The starting design is a helical minibinder of 89 residues, and its target is a DUF1398 domain-containing protein from a Bdellovibrionales bacterium.

Target sequence: MNKAILEETSTKSLSGEMTFPEVIMKLMSAGVESYRVDLYQNRKTFYMPNGEIYSESFDFQGPMIAADYSKAMLLSALEDIQNKRIDYRAFLKQIMLAGIANYHAYLNGRKVVYMSRNGELHVEDFPSAKK

Starting binder sequence: GNEEVREEAIEILEEAKEELEEALEESEDLEEADEEMIEILIEKIDELIELYKRSSPDDPEKMNEYFDLFFDLIREIVELKLRLERKAQ

The two are predicted to dock like this:
């Protein structure tokens, strides 16, 4: 497991130097199966096919996670980051205001699952998987 | 944007090809099935690199198609590398 690549993708995502597709390509090349971002803890956990895990905190200050889930706000944040209207730090703030407590990106499943404080979920497929 | 994603994909594919070529050169005890799989993957890498190089980054349908191919190919390569590592232990 190449922890340096994993750390690089996290750092460069927060700085705006690396986009989501670039992150996904780097993580796939490093053999990552999936990763989870916990917005209560500001913690990112990477899962390898052989059962190894690597977990790190990320340096981020966001709002309190809204008590109620807003799918409309989540979809708006997704549209904005996909069209480069906001960066990743702004995206994280917006999904927390939408009530998202965590999300999990599944590289083999080609989807991201966003989850609220109460277990409401939204599945966002990778662009190629939407067909 | 899409030009940067295309360039990153090509770079990753070229690195993966070099690693697979080294595996073929350095291994005297490679199982025949693994050797055949490595050769197949190298061919697929070359084909996908050519598809990316001929593409326009302004064609989102093609970029999505090639990202899908990239996804499947890299997954196969990673699975093979893990299998070879276990055999080398």
């Amino acid at each position: 497991m190449n922890k340096a690549i994993l750390e690089e993708t996290s750092t460069k995502s927060l700085s705006g130097e690396m986009t989501f597709p670039e992150v996904i390509m780097k993580l796939m090349s490093a053999g990552v199966e999936s990763y989870r971002v916990d917005l209560y803890q500001n913690r990112k956990t990477f899962y390898m096919p052989n059962g190894e895990i690597y977990s790190e905190s990320f340096d981020f200050q966001g709002p309190m996670i809204a008590a109620d889930y807003s799918k409309a706000m989540l979809l708006s944040a997704l549209e904005d980051i996909q069209n480069k209207r906001i960066d990743y730090r702004a995206f994280l703030k917006q999904i927390m205001l939408a009530g998202i407590a965590n999300y999990h990106a599944y590289l083999n499943g080609r989807k991201v699952v966003y989850m609220s404080r109460n277990g409401e979920l939204h599945v966002e497929d990778f662009p190629s998987a939407k067909k | 944007g899409n030009e940067e994603v295309r360039e990153e994909a090509i770079e990753i594919l070229e690195e993966a090809k070099e690693e697979l070529e080294e595996a073929l050169e350095e291994s005297e005890d490679l199982e025949e099935a693994d050797e055949e799989m490595i050769e197949i993957l190298i061919e697929k890498i070359d084909e996908l690199i050519e598809l990316y190089k001929r593409s326009s980054p302004d064609d989102p349908e093609k970029m999505n198609e090639y990202f899908d191919l990239f996804f499947d190919l890299i997954r196969e390569i990673v699975e093979l590398k893990l299998r070879l590592e276990r055999k080398a232990q």

The binder meets the target with its first and third helices. Binder residues V5, A9, I12, F67 and F70 gather around target M25, while binder F71 lies against target I24, M28, R110 and F126. Binder E8 forms a salt bridge with target K26, and binder D68 and D72 pair with target R110.

All structures and changes in binding here are computed, with none measured in the lab. Each variant is compared with the parent sequence, the best design up to that point.

## Variant 1

Problem: What follows from E to A at position 4 and F to L at position 71?

Solution: The variant is predicted to bind far better and becomes the parent sequence. A4 removes a negative charge near target E22, probably easing repulsion. The smaller L71 keeps the ring's contacts with target I24, M28, R110 and F126, and binder R75 now rests against target N108, no longer close to the like charge of R110. This variant alone cannot divide the credit.

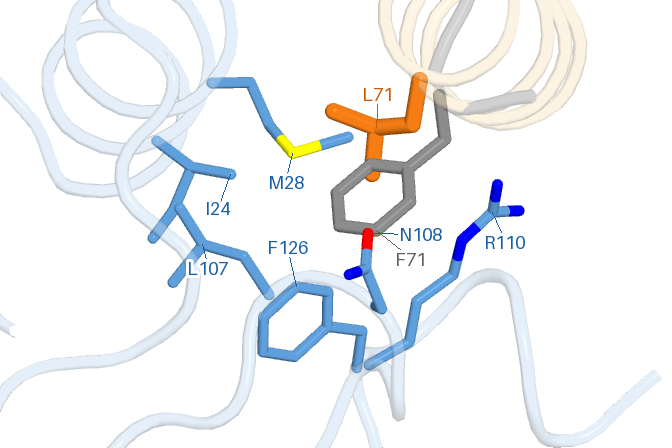
F to L at position 71, with the old side chain gray, the new one orange, and target residues including I24, M28, R110 and F126 blue. Here and below, any dashes link polar atoms that lie close in one sampled model; the text follows the consensus of the predictions, so the two can differ.

## Variant 2

Problem: How does the binder fare with I to V at position 12, D to L at 72 and R to K at 75?

Solution: It is predicted to bind far worse. The shorter V12 only grazes target M25, and uncharged L72 loses the salt bridge to target R110. K75 keeps the contact with target N108. Either loss could contribute.

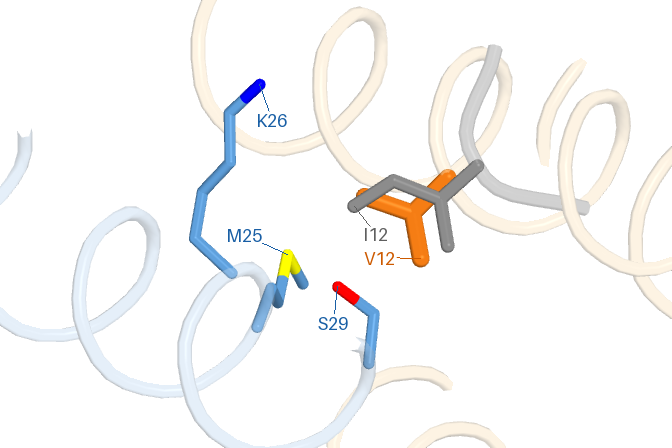
I to V at position 12, beside target M25, K26 and S29.

## Variant 3

Problem: What does P to N at position 60 do?

Solution: Predicted binding is about the same, so the parent sequence stays. Neither side chain at this third-helix position makes lasting contact with the target, which probably explains the indifference.

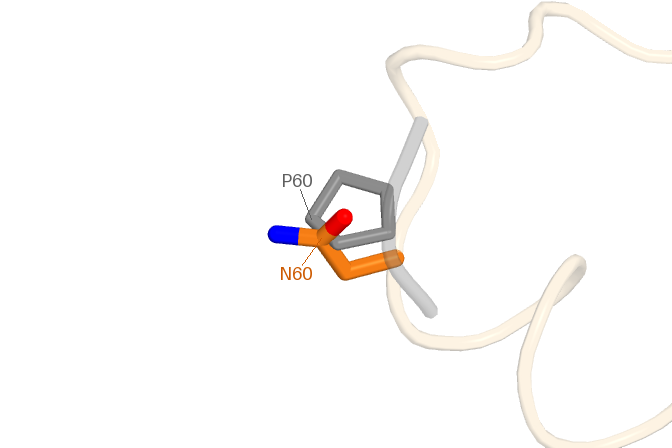
P to N at position 60, with no target residue near enough to show.

## Variant 4

Problem: What comes of A to V at position 9 with F to N at position 70?

Solution: This pair is predicted to bind far worse. Both positions still touch target M25, but the binder shifts, and its V5 loses target P21, E22 and M25. Extra bulk at 9 may displace the first helix, or polar N70 may be a poor neighbor for methionine.

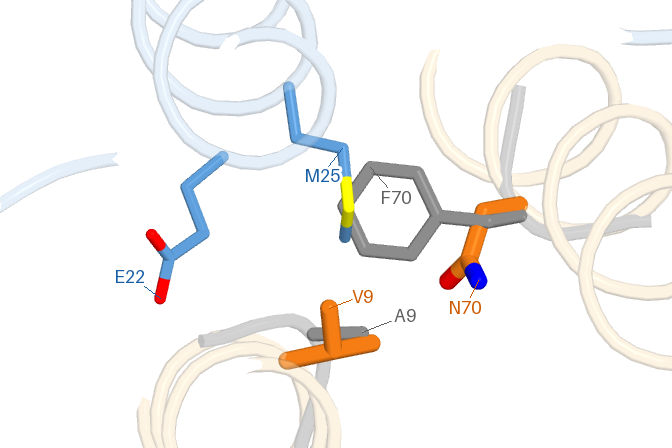
A to V at position 9 and F to N at 70 near target E22 and M25, with the old binder overlaid on the new pose.

## Variant 5

Problem: What is the effect of E to M at position 8, in the first helix?

Solution: The variant is predicted to bind better, and M8 is carried forward. It gives up the salt bridge to target K26 but lies against target E22, M25 and K26. Glutamate and lysine have nonpolar stems, and covering these along with M25 seems to be worth more than the charge pair.

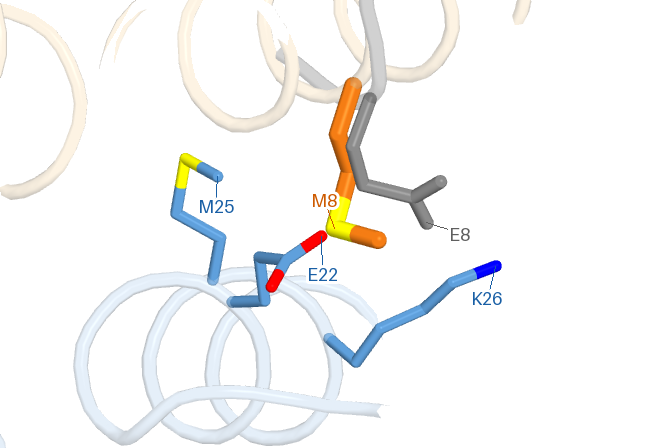
E to M at position 8, among target E22, M25 and K26.

## Variant 6

Problem: What happens with M to L at position 8, F to Y at 67 and D to W at 68?

Solution: Little changes in predicted binding, and none is kept. L8 holds methionine's contacts, and Y67 adds a hydrogen bond to the backbone of target P21. W68 trades the salt bridge with target R110 for packing against R110, S128 and A129 and a hydrogen bond to the S128 backbone. Gains and losses may cancel.

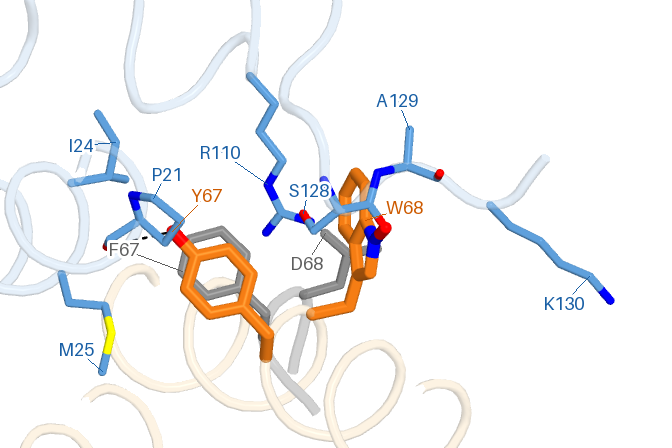
F to Y at position 67 and D to W at 68, near target P21, M25, R110 and S128.

## Variant 7

Problem: What results from A to H at position 4, F to T at 67 and L to F at 71?

Solution: The result is predicted to bind far worse. H4, like alanine, hardly reaches target E22. The small T67 loses target P21 and I24, while F71 gains target M25 and loses F126. The third-helix substitutions are the likelier causes, though neither is isolated here.

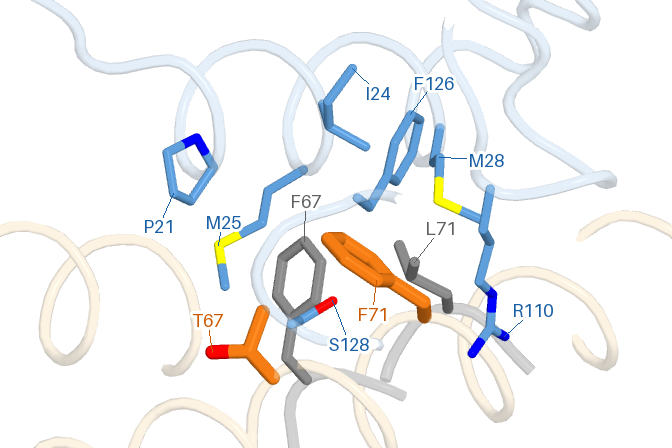
L to F at position 71 and F to T at 67, facing target P21, I24, M25, M28 and R110.

## Variant 8

Problem: How do A to K at position 4 and I to L at position 74 affect binding?

Solution: The variant is predicted to bind about as well as the parent sequence, which stays. K4 forms a salt bridge with target E22 and a hydrogen bond to the backbone of target E17. L74 keeps target M28 and adds S29, while binder L71 loses target I24. New contacts need not bring a net gain.

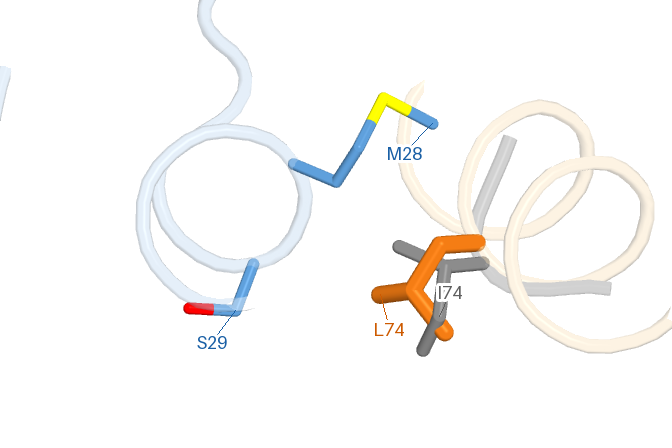
I to L at position 74, next to target M28 and S29.

## Variant 9

Problem: What does D to Q at position 72 do?

Solution: Q72 is predicted to bind worse. Glutamine is polar but neutral, so the salt bridge with target R110 dwindles to a faint contact. As the only substitution, it points to the value of a negative charge here.

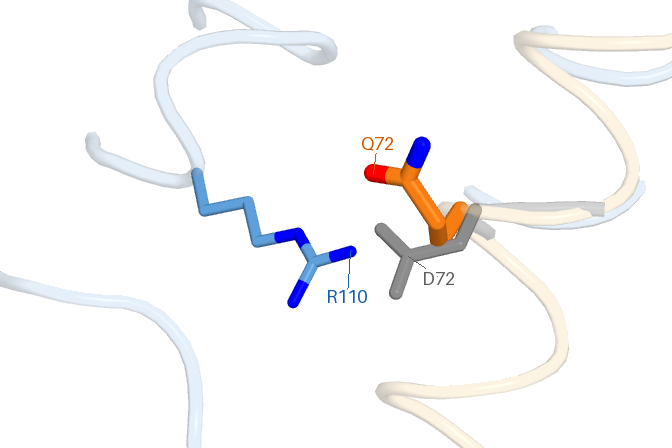
D to Q at position 72, opposite target R110.

## Variant 10

Problem: What follows from I to N at position 12 with D to W at position 72?

Solution: Together they give a variant predicted to bind far worse. Polar N12 merely brushes target M25, where isoleucine sits firmly, and W72 cannot replace the salt bridge to target R110. The drop exceeds that with Q72, but either substitution could account for the difference.

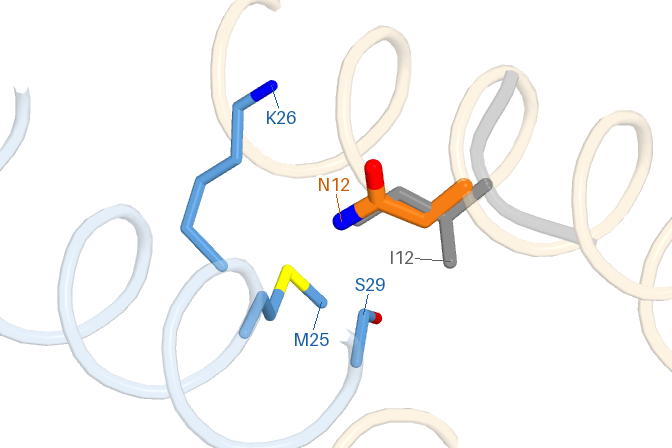
I to N at position 12, near target M25, K26 and S29.

## Variant 11

Problem: What comes of M to L at position 8, A to Q at 16 and F to Y at 67?

Solution: This combination is predicted to bind better, and all three enter the parent sequence. L8 preserves contact with target E22, M25 and K26, and Q16 just reaches target S29. Y67 stays against target P21 and M25, exchanges I24 for S128, and hydrogen-bonds to the P21 backbone. Variant 6 shares L8 and Y67, so W68 may mask their benefit there, or Q16 may help here.

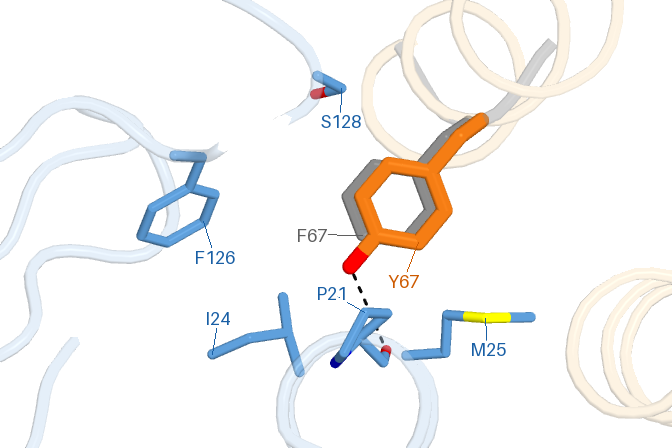
F to Y at position 67, among target P21, I24, M25 and S128.

## Variant 12

Problem: How does the binder fare with A to M at position 9 and D to H at position 72?

Solution: It is predicted to bind far worse. M9 makes fuller contact with target M25, but H72 forfeits the salt bridge to target R110, and binder N64 and D68 lose interactions with target S128. The missing charge probably contributes, and crowding at 9 may too.

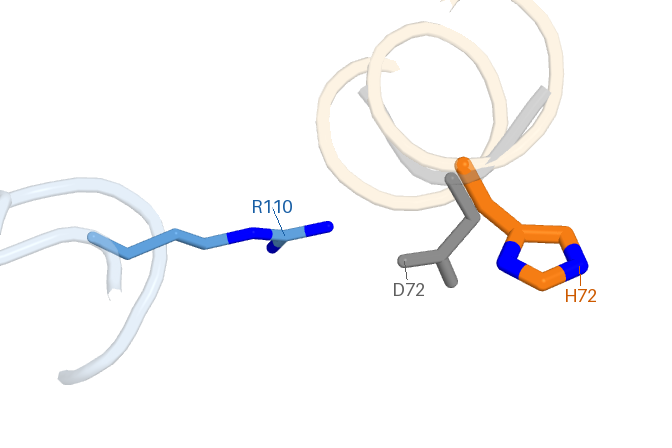
D to H at position 72, opposite target R110.

## Variant 13

Problem: What is the effect of L to F at position 71 alone?

Solution: F71 is predicted to bind far worse. The ring keeps target I24, M28 and R110 and even adds F126, but binder D68 loses its hydrogen bond to target S128 and binder R75 leaves target N108. The ring may be too bulky for its neighbors to settle, which suggests that L71 contributes to the gain in variant 1.

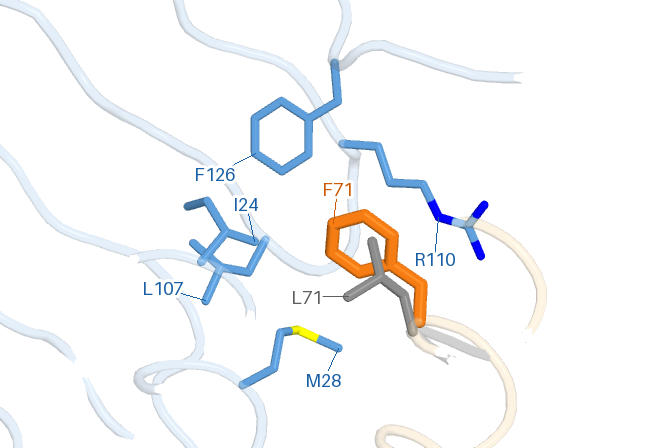
L to F at position 71, against target I24, M28, R110 and F126.

## Variant 14

Problem: What happens with L to Y at position 8, E to V at 61 and Y to D at 67?

Solution: The variant is predicted to bind far worse. Y8 reaches target M18 but loses M25. D67 gives up target P21 and S128 and puts a charge beside nonpolar M25. Position 61 stays clear of the target, so the other two are the likelier causes.

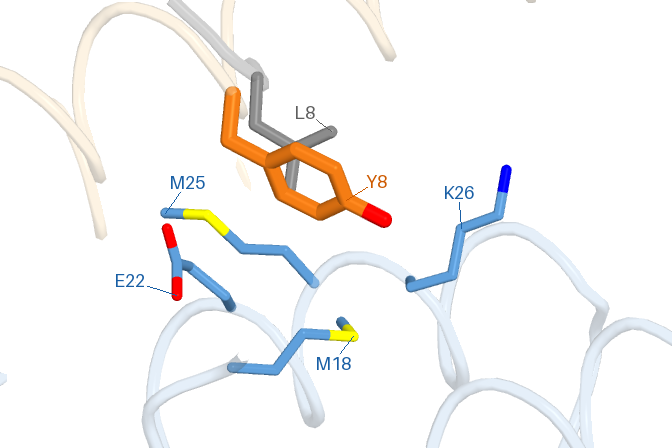
L to Y at position 8, near target M18, E22, M25 and K26.

## Variant 15

Problem: What does F to M at position 70 do?

Solution: Predicted binding is essentially unchanged, and F70 is retained. Methionine also rests against target M25, so an aromatic ring appears unnecessary when another long nonpolar side chain takes its place.

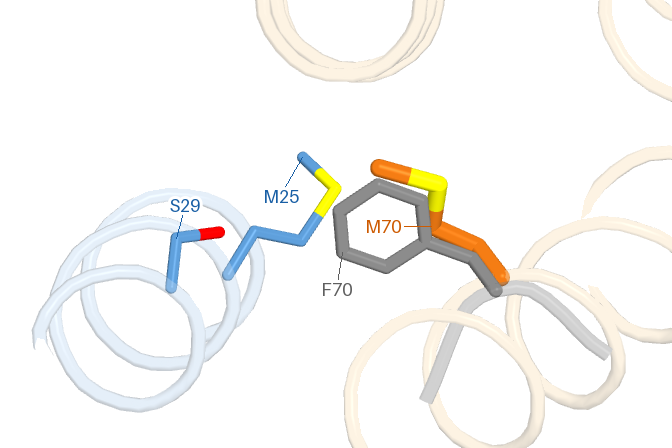
F to M at position 70, beside target M25 and S29.

## Variant 16

Problem: What results from L to G at position 8 with F to I at position 70?

Solution: The pair is predicted to bind far worse. Lacking a side chain, G8 loses target E22 and K26 and scarcely meets M25; glycine also tends to destabilize helices. I70 still touches target M25, so position 8 is the stronger suspect.

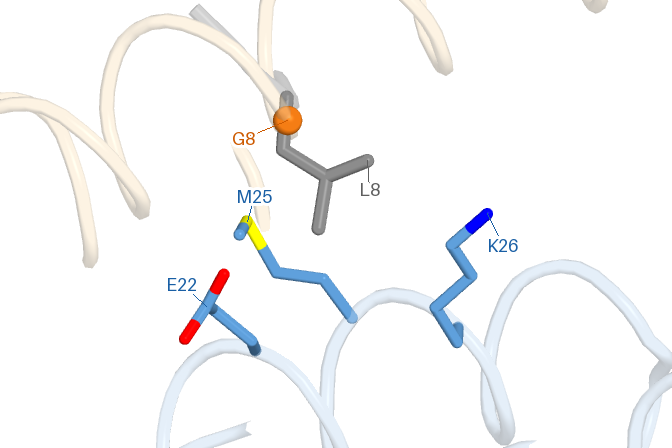
L to G at position 8, facing target E22, M25 and K26.

## Variant 17

Problem: What is the effect of L to T at position 71?

Solution: T71 is predicted to bind far worse. It keeps target M28 and hydrogen-bonds to R110 but loses I24, and binder D68 loses its hydrogen bond to target S128. Threonine seems too small and polar for a site where phenylalanine seems too large.

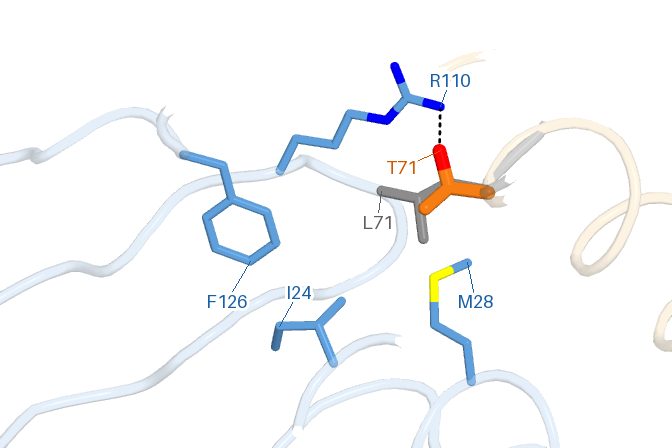
L to T at position 71, near target I24, M28, R110 and F126.

## What the target wants

The best design is variant 11, carrying A4, L8, Q16, Y67 and L71. It is predicted to bind far better than the start, with a confidently modelled interface.

Final binder sequence: GNEAVRELAIEILEEQKEELEEALEESEDLEEADEEMIEILIEKIDELIELYKRSSPDDPEKMNEYYDLFLDLIREIVELKLRLERKAQ

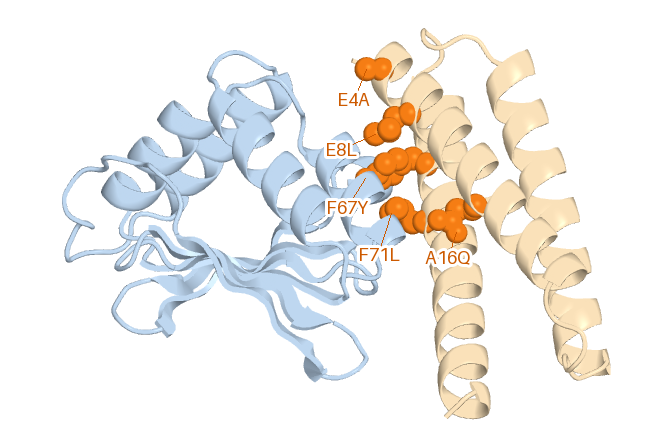
The final complex, with the target pale blue, the binder pale orange, and side chains that differ from the start as orange spheres.

The predictions favor a nonpolar cluster around target M25, supplied by binder V5, L8, I12, Y67 and F70. Position 8 suits leucine or methionine, and position 70 phenylalanine or methionine. At 67 they favor an aromatic ring, with tyrosine also able to bond to the backbone of target P21. Against target I24 and M28, leucine is the best fit tried at binder position 71, with binder I74, R75, V78 and L82 extending the interface along the helix. Target R110 favors a negative partner at binder position 72, joined by binder D68.

The clearest things to avoid are phenylalanine or threonine at binder position 71 and loss of the charge at 72. Enlarging A9, shrinking I12, placing glycine or tyrosine at 8, and putting small polar residues at 67 or 70 also accompany worse predicted binding, though only in combination with other substitutions.